# Designing an antibody against an Opitutae acetyltransferase

The target is a putative colanic acid biosynthesis acetyltransferase from an Opitutae bacterium.

Target sequence: MGAQIGDSCLIQQRVDILTPWNLIMEDCVVLAHDVRILNFTTVTIHSMTVISQYTNLCTGTHDYTHPHFPLIFKPIVIGAESWVASGAFIAPGVTLGRGCVIGANAVVTKDMPEWTVCAGNPCKVIKVRVIQS

Starting antibody Fv, with each chain numbered sequentially: VH: QVQLQQPGAELVMPGASVKLSCKASGYTFTLHWIHWVKQRPGEGLEWIGEILPAFSYKNDNQKFKGKATLTVDKSSSTAYMQLSSLTSEDSAVYYCARNDVDGITIIPMAYWGQGTSVTVSS VL: DIQMTQSPSSLSASLGGKVTITCKASQDLGDELAWYQHKPGKGPRLLIHYASKLQPGIPSRFSGSGSGRDYSFSISNLEPVDIATYYCLQYYIGATFGAGTKLELK

A model of the two together, with the target as the first chain:
Amino acid sequence: MGAQIGDSCLIQQRVDILTPWNLIMEDCVVLAHDVRILNFTTVTIHSMTVISQYTNLCTGTHDYTHPHFPLIFKPIVIGAESWVASGAFIAPGVTLGRGCVIGANAVVTKDMPEWTVCAGNPCKVIKVRVIQS
Amino acid sequence: QVQLQQPGAELVMPGASVKLSCKASGYTFTLHWIHWVKQRPGEGLEWIGEILPAFSYKNDNQKFKGKATLTVDKSSSTAYMQLSSLTSEDSAVYYCARNDVDGITIIPMAYWGQGTSVTVSS
Amino acid sequence: DIQMTQSPSSLSASLGGKVTITCKASQDLGDELAWYQHKPGKGPRLLIHYASKLQPGIPSRFSGSGSGRDYSFSISNLEPVDIATYYCLQYYIGATFGAGTKLELK
């Protein structure tokens, strides 16, 4: 399909990718079932990242500050070792840092820093992600 | 256990700058949001902004843009707020405060310092 | 910018009585509304977060309720130690305190 896909990736059933040639997935990435990638421009998913079911990665929006509402396309970057929980929405132009955790049903409209747990609508930084004691 | 230590008072000249400190202890400094709050004599509490020390990630009240600058020193577990171009309107008590978290639920400004009383001499 | 309208600005009440303070937000807060007690010479004290969740160690005579834009805070069975100024705080987007309510005993 023209996507750049690394080794040991898992793509579950009913994953929808609008333009596969604009998708870059590194090694060990999981796209769970019913993930939608509405990629009018580049979506990059770095290694060891899990995108959980029903999550929407959308690179397109309209400029609502203009009377004609022109289409805008901005790339999405998901850092390595990230976990995007079920039902999240990632808006155009968002970068998630390495090790970022996005809570279920979060609406992410701006960049989130590495190694943080983020949640809510609008999504905001809750706390630092701690993996080891 | 969690403690936020602030100096009791600062006396400063108009037009100068002051750097207020908030020394944290009893927890891992880098992991938790630190807020700054202003209270002028006889007035209410006013939120200045917050900083997450691990990455110096900030959310600021636009009202204090250009007036207050939030920084941290990770090695000393100390948060700082610099106030610039001081006027009598800046004479106030300034508090630092730390969030707590229950799972992903924010518990806002659960721990407070005792405040620093800043007096801008006339 | 979320604006918070806290009412009333001051209250007088009798020991053992009940008082209610309200805060109205300029937009829906998703229950991200807290209540603080502030006494002179001390840092503020968090009483309630998430509209109605009482902090550990806070007596059950303090309560919070409300949703959307409209929130209430009540103190029942008033005691002398409750003399203080009370603030609501929205923490949905940034943070904004209400103007405060000064509680005095008659």

All structures here are computed rather than measured, so every effect on binding is a prediction.

1. Would changing heavy isoleucine 104 to threonine impair recognition of the target? No, predicted recognition stays steady. In CDR-H3, the isoleucine only grazes target Val117, Ala119 and Ile126, while the smaller, more polar threonine rests against Ala119. A large hydrophobic side chain seems unnecessary here, and the starting design remains the running best.

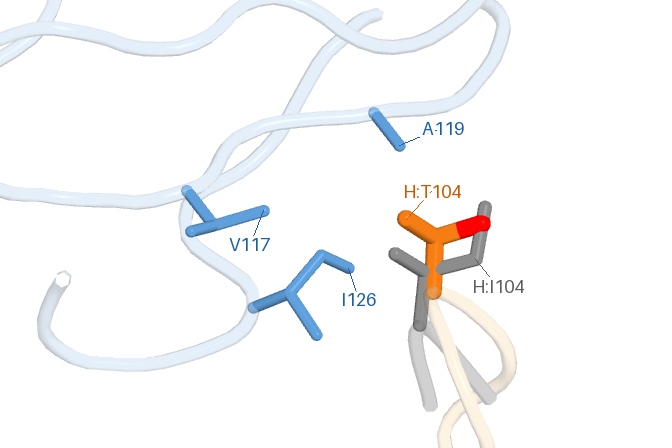
Heavy isoleucine 104 to threonine, with the old side chain in gray, the new one in orange, and target Val117, Ala119 and Ile126 in blue. Throughout, dashed lines are the polar contacts of just the one model drawn; the discussion ignores those that don't recur across predictions.

2. What verdict would you give a variant combining heavy leucine 31 to asparagine, heavy phenylalanine 55 to serine, heavy valine 101 to alanine and light isoleucine 93 to valine? Neutral: modelled binding is flat, and the running best stands. Heavy Asn31 keeps target Val128 but loses Val130. Heavy Ser55 gives up target Glu114, Trp115 and Thr116 and only brushes Pro113, while heavy Ala101 loses target Ile126 and hardly reaches Lys127. Light Val93 sits more snugly against target Pro122. The lost packing may be dispensable, or the replacements may offset one another.

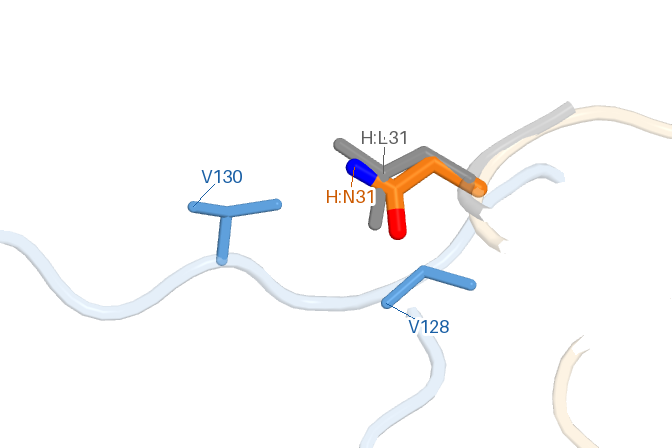
Heavy leucine 31 to asparagine, beside target Val128 and Val130.

3. How would binding shift on changing heavy tryptophan 33 to phenylalanine? It is predicted to strengthen, making this variant the running best. Both rings lie against target Val125 from CDR-H1, but phenylalanine cannot make tryptophan's hydrogen bond to that residue's backbone. Heavy Val101 also loses touch with target Lys127. Those losses do not explain the gain, though a smaller, nonpolar ring may fit more easily.

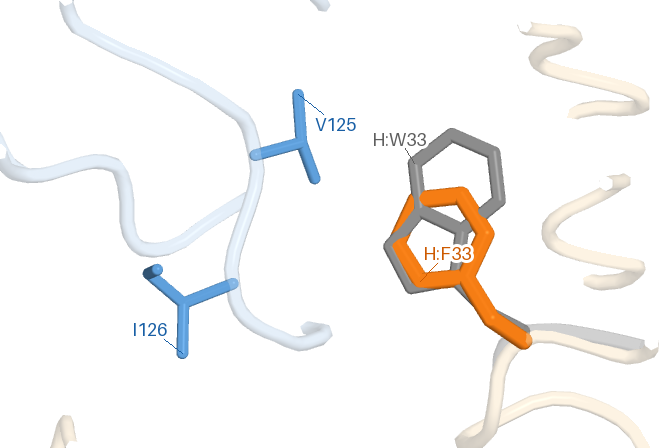
Heavy tryptophan 33 to phenylalanine, beside target Val125 and Ile126.

4. Is it true that light tyrosine 92 to histidine would impair recognition? No, recognition is expected to improve, and the replacement is carried forward. This CDR-L3 tyrosine hydrogen-bonds to the backbone of target Asn121 and leans on Asn121 and Pro122. Histidine retains only the hydrogen bond from its own backbone to target Lys124. The tyrosine's hold on that loop appears expendable, but the contacts leave the improvement unexplained.

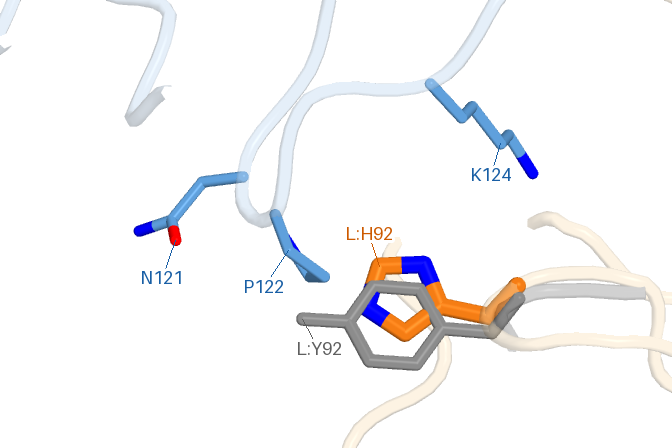
Light tyrosine 92 to histidine, with target Asn121, Pro122 and Lys124.

5. How would you judge light tyrosine 91 to asparagine? It is neutral, with computed binding about level, so the tyrosine stays. Either residue at this CDR-L3 position hydrogen-bonds to target Lys124 through its backbone, which probably explains why the ring can give way to a small amide.

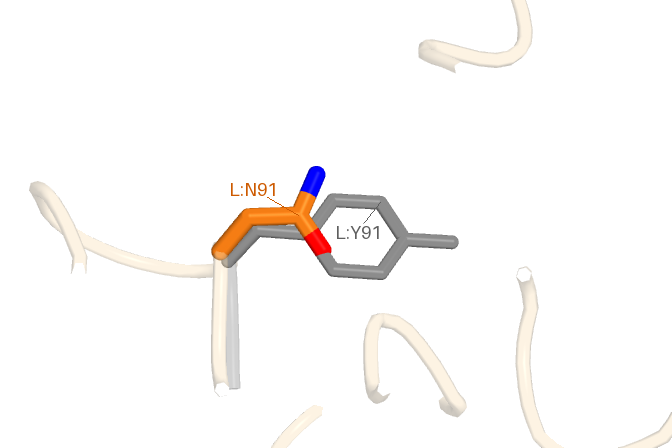
Light tyrosine 91 to asparagine, with no target residue near enough to be drawn.

6. What would heavy tyrosine 57 to threonine do to binding? It is predicted to weaken binding sharply, and the variant is set aside. The CDR-H2 tyrosine covers target Pro113 and Val125, whereas threonine scarcely reaches Pro113. A short, branched side chain seems unable to span this hydrophobic patch as the ring does.

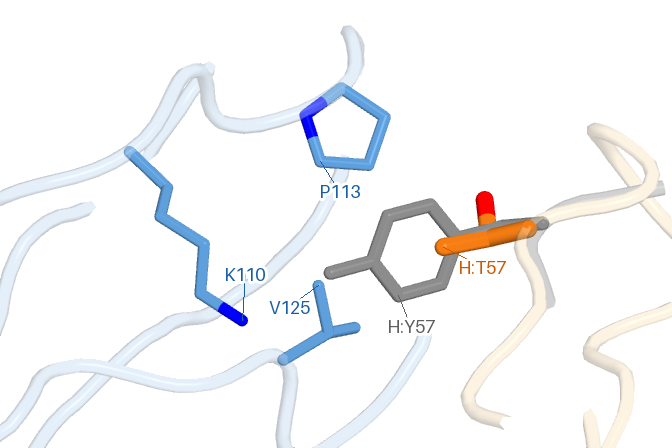
Heavy tyrosine 57 to threonine, with target Lys110, Pro113 and Val125.

7. Would recognition suffer from combining heavy leucine 31 to lysine, heavy phenylalanine 33 to arginine, heavy glycine 103 to alanine and light isoleucine 93 to serine? Yes, predicted recognition suffers greatly, and the running best holds. Beforehand, heavy Leu31 meets target Val128 and Val130, heavy Phe33 meets target Val125, and light Ile93 meets target Pro122. The heavy Gly103 backbone hydrogen-bonds to target Lys127. The variant cannot be placed reliably, so its contacts are unknown. Positive charges facing valines are a plausible problem, but no single replacement can be blamed.

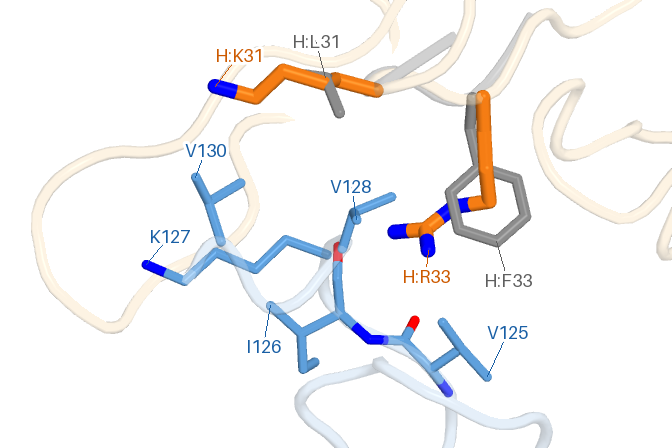
Heavy leucine 31 to lysine and phenylalanine 33 to arginine, overlaid on the earlier design's pose beside target Val125, Ile126, Lys127, Val128 and Val130.

8. What is your verdict on heavy phenylalanine 33 to tyrosine? Unfavourable: modelled binding goes down, so phenylalanine stays. Tyrosine keeps the packing against target Val125, and adds a hydrogen bond to its backbone. Tryptophan also makes such a bond, and both trail phenylalanine. Perhaps accommodating a polar group here, and stripping away its water, costs more than the bond repays.

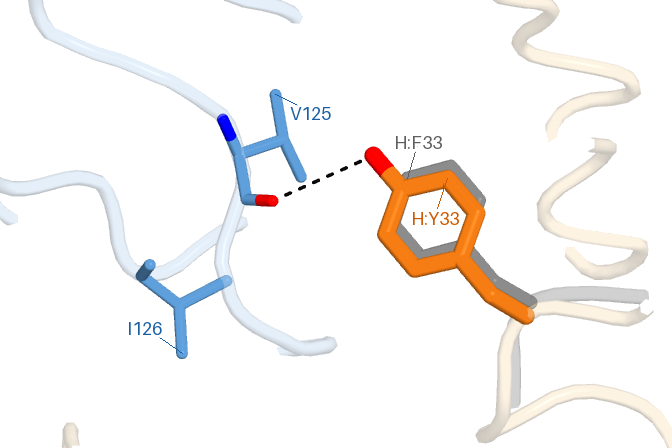
Heavy phenylalanine 33 to tyrosine, beside target Val125 and Ile126.

9. How would binding respond to heavy leucine 31 to valine, heavy leucine 52 to phenylalanine, heavy isoleucine 106 to leucine and light isoleucine 93 to valine together? It is expected to fall steeply, and none is kept. In the running best, heavy Leu31 and Leu52 share target Val128, with Leu31 also reaching target Val130. Heavy Ile106 touches target Ile126, and light Ile93 touches target Pro122. No trustworthy arrangement emerges for the variant. Every replacement stays hydrophobic, which suggests that shape matters at one or more of these sites.

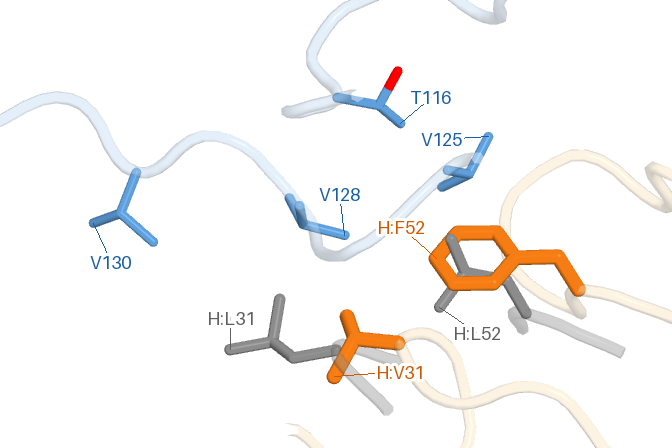
Heavy leucine 52 to phenylalanine and leucine 31 to valine, with target Thr116, Val125, Val128 and Val130.

10. Would heavy tyrosine 57 to glutamate impair recognition? Yes, the predicted loss is large, and the tyrosine is retained. Its firm contact with target Pro113 and Val125 gives way to glancing contact with those residues and Lys110. A flexible, charged side chain is probably a poor substitute for a ring over nonpolar surface.

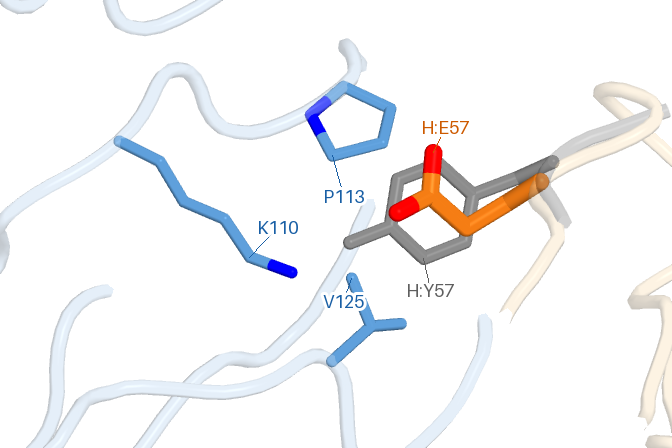
Heavy tyrosine 57 to glutamate, with target Lys110, Pro113 and Val125.

11. How would you rate a variant carrying heavy phenylalanine 55 to valine, heavy isoleucine 104 to aspartate, heavy isoleucine 106 to arginine and light aspartate 31 to glycine? Favourable: computed binding goes up, and this becomes the running best. Heavy Val55 settles on target Pro113, giving up the ring's contacts with target Glu114, Trp115, Thr116 and Val128. Heavy Asp104 trades faint hydrophobic contacts for a salt bridge to target Lys127. Heavy Arg106 keeps target Ile126 and also lies against Lys124, despite their like charges. Light position 31 has no lasting target contact either way. Nearby, light His92 gains a hydrogen bond to target Lys124 as light Tyr91 loses its own. The salt bridge may help, but this variant cannot isolate its contribution.

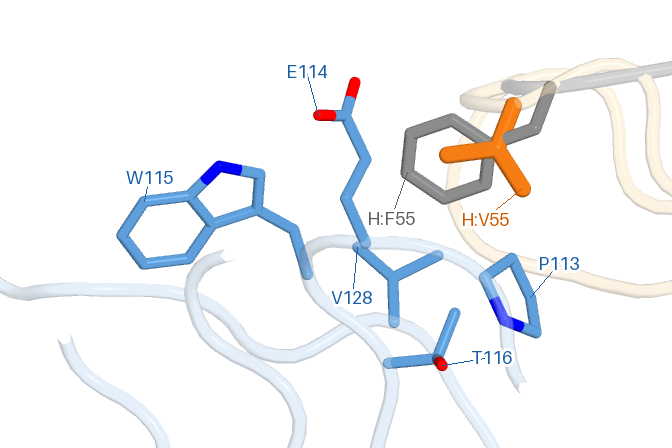
Heavy phenylalanine 55 to valine, with target Pro113, Glu114, Trp115, Thr116 and Val128.

12. How would binding shift with heavy valine 101 to leucine? It is predicted to hold steady, so valine stays. Both side chains rest against target Lys127 from CDR-H3, and the longer one finds no new partner. Heavy Leu31 loses target Val130 and heavy Gly103 loses its backbone hydrogen bond to target Lys127, suggesting that neither contact is essential here.

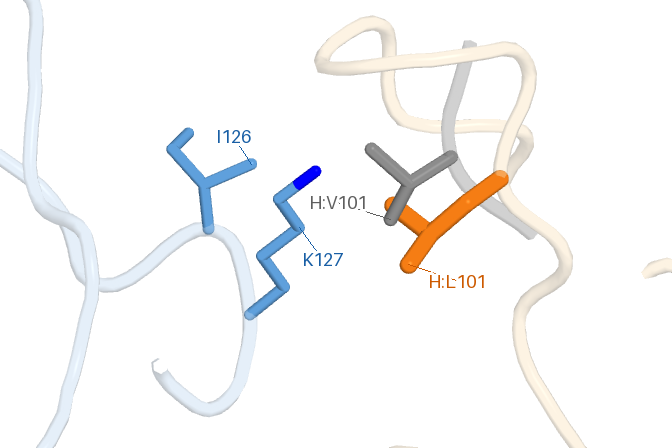
Heavy valine 101 to leucine, beside target Ile126 and Lys127.

13. Would heavy phenylalanine 33 to isoleucine, heavy tyrosine 57 to leucine, heavy glycine 103 to tyrosine and light histidine 92 to serine jointly impair recognition? Yes, modelled recognition drops severely, leaving the running best in place. The replacements remove the rings covering target Pro113 and Val125, add bulk where the binder's backbone bonds to target Lys127, and take away the histidine bonded to target Lys124. The resulting complex is too uncertain to read. Lost aromatic packing is a reasonable suspect, though the effects cannot be separated.

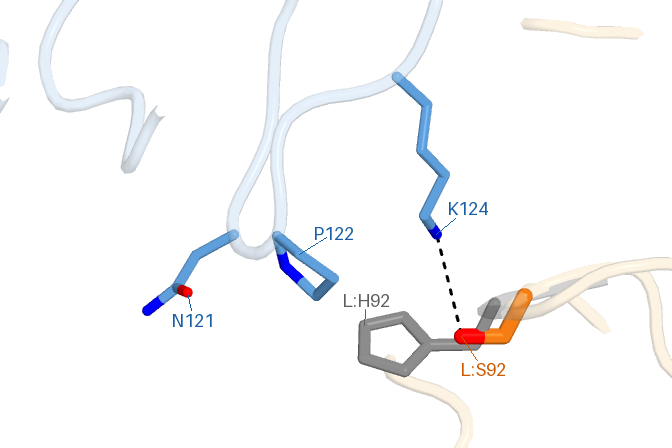
Light histidine 92 to serine, with target Asn121, Pro122 and Lys124.

14. What verdict does heavy tyrosine 57 to glutamate earn on the current running best? Unfavourable: predicted binding declines, though less drastically than in variant 10, and tyrosine stays. This time glutamate maintains packing with target Pro113 and Val125 and forms a salt bridge to Lys110, while heavy Val55 picks up target Thr116. These contacts alone do not explain a decline. The broad ring may simply suit the patch better than a carboxylate, even one with a partner.

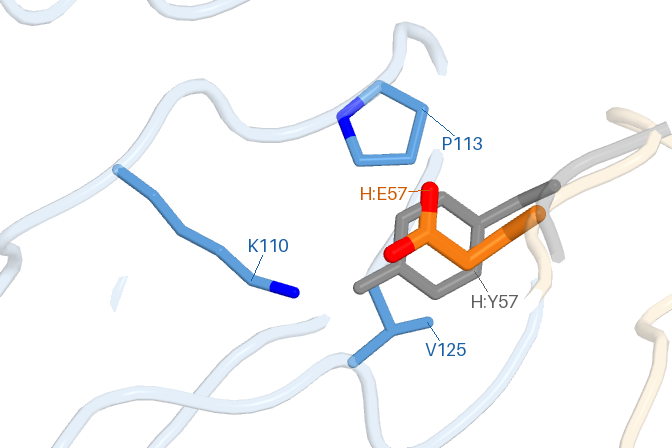
Heavy tyrosine 57 to glutamate, beside target Lys110, Pro113 and Val125.

15. How would binding change with heavy glycine 103 to glutamate? It is expected to stay about the same, and the replacement is not adopted. The CDR-H3 backbone hydrogen-bonds to target Lys127 in both cases. There appears to be room for a side chain, but the added negative charge forms no salt bridge with the lysine.

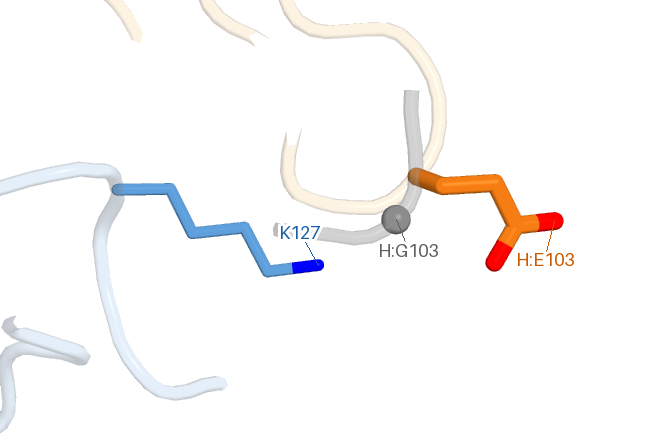
Heavy glycine 103 to glutamate, beside target Lys127.

The best design overall is variant 11, which has a confidently modelled interface and is predicted to bind far better than the start. It carries forward heavy Phe33, Val55, Asp104 and Arg106, along with light Gly31 and His92.

Final sequence: VH: QVQLQQPGAELVMPGASVKLSCKASGYTFTLHFIHWVKQRPGEGLEWIGEILPAVSYKNDNQKFKGKATLTVDKSSSTAYMQLSSLTSEDSAVYYCARNDVDGDTRIPMAYWGQGTSVTVSS VL: DIQMTQSPSSLSASLGGKVTITCKASQDLGGELAWYQHKPGKGPRLLIHYASKLQPGIPSRFSGSGSGRDYSFSISNLEPVDIATYYCLQYHIGATFGAGTKLELK

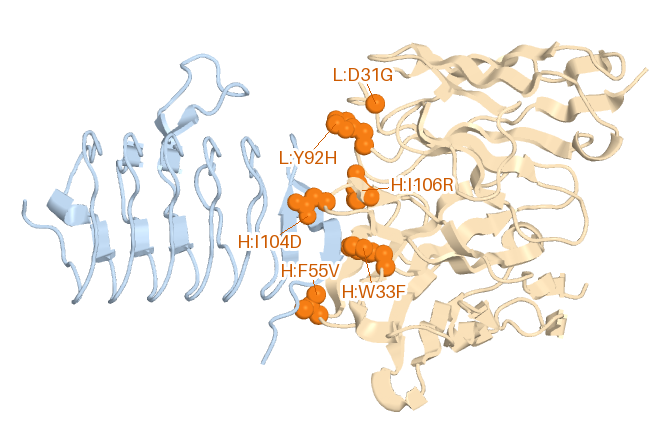
The whole final complex, with the target in pale blue, the binder in pale orange and side chains that differ from the start as orange spheres.

So what does this target want? The predictions favour aromatic cover for target Pro113 and Val125, with tyrosine at heavy 57 and plain phenylalanine at heavy 33. Aliphatic side chains complete the packing: heavy Leu31, Leu52 and Ala54 around target Val128, heavy Val55 on target Pro113, and light Ile93 on target Pro122.

The favoured design also gives the target's lysines polar partners. Target Lys124 takes a salt bridge from light Glu32 and hydrogen bonds from light position 92, where histidine is preferred to tyrosine. Target Lys127 meets heavy Asp104 and the heavy Gly103 backbone. The aspartate, like heavy Arg106 over target Ile126, is supported only as part of a group.

The predictions argue against short or acidic side chains at heavy 57, hydrogen-bonding rings at heavy 33, and combined replacements that charge or reshape the packing around target Val125 and Val128. An added hydrogen bond or salt bridge does not by itself promise better predicted binding.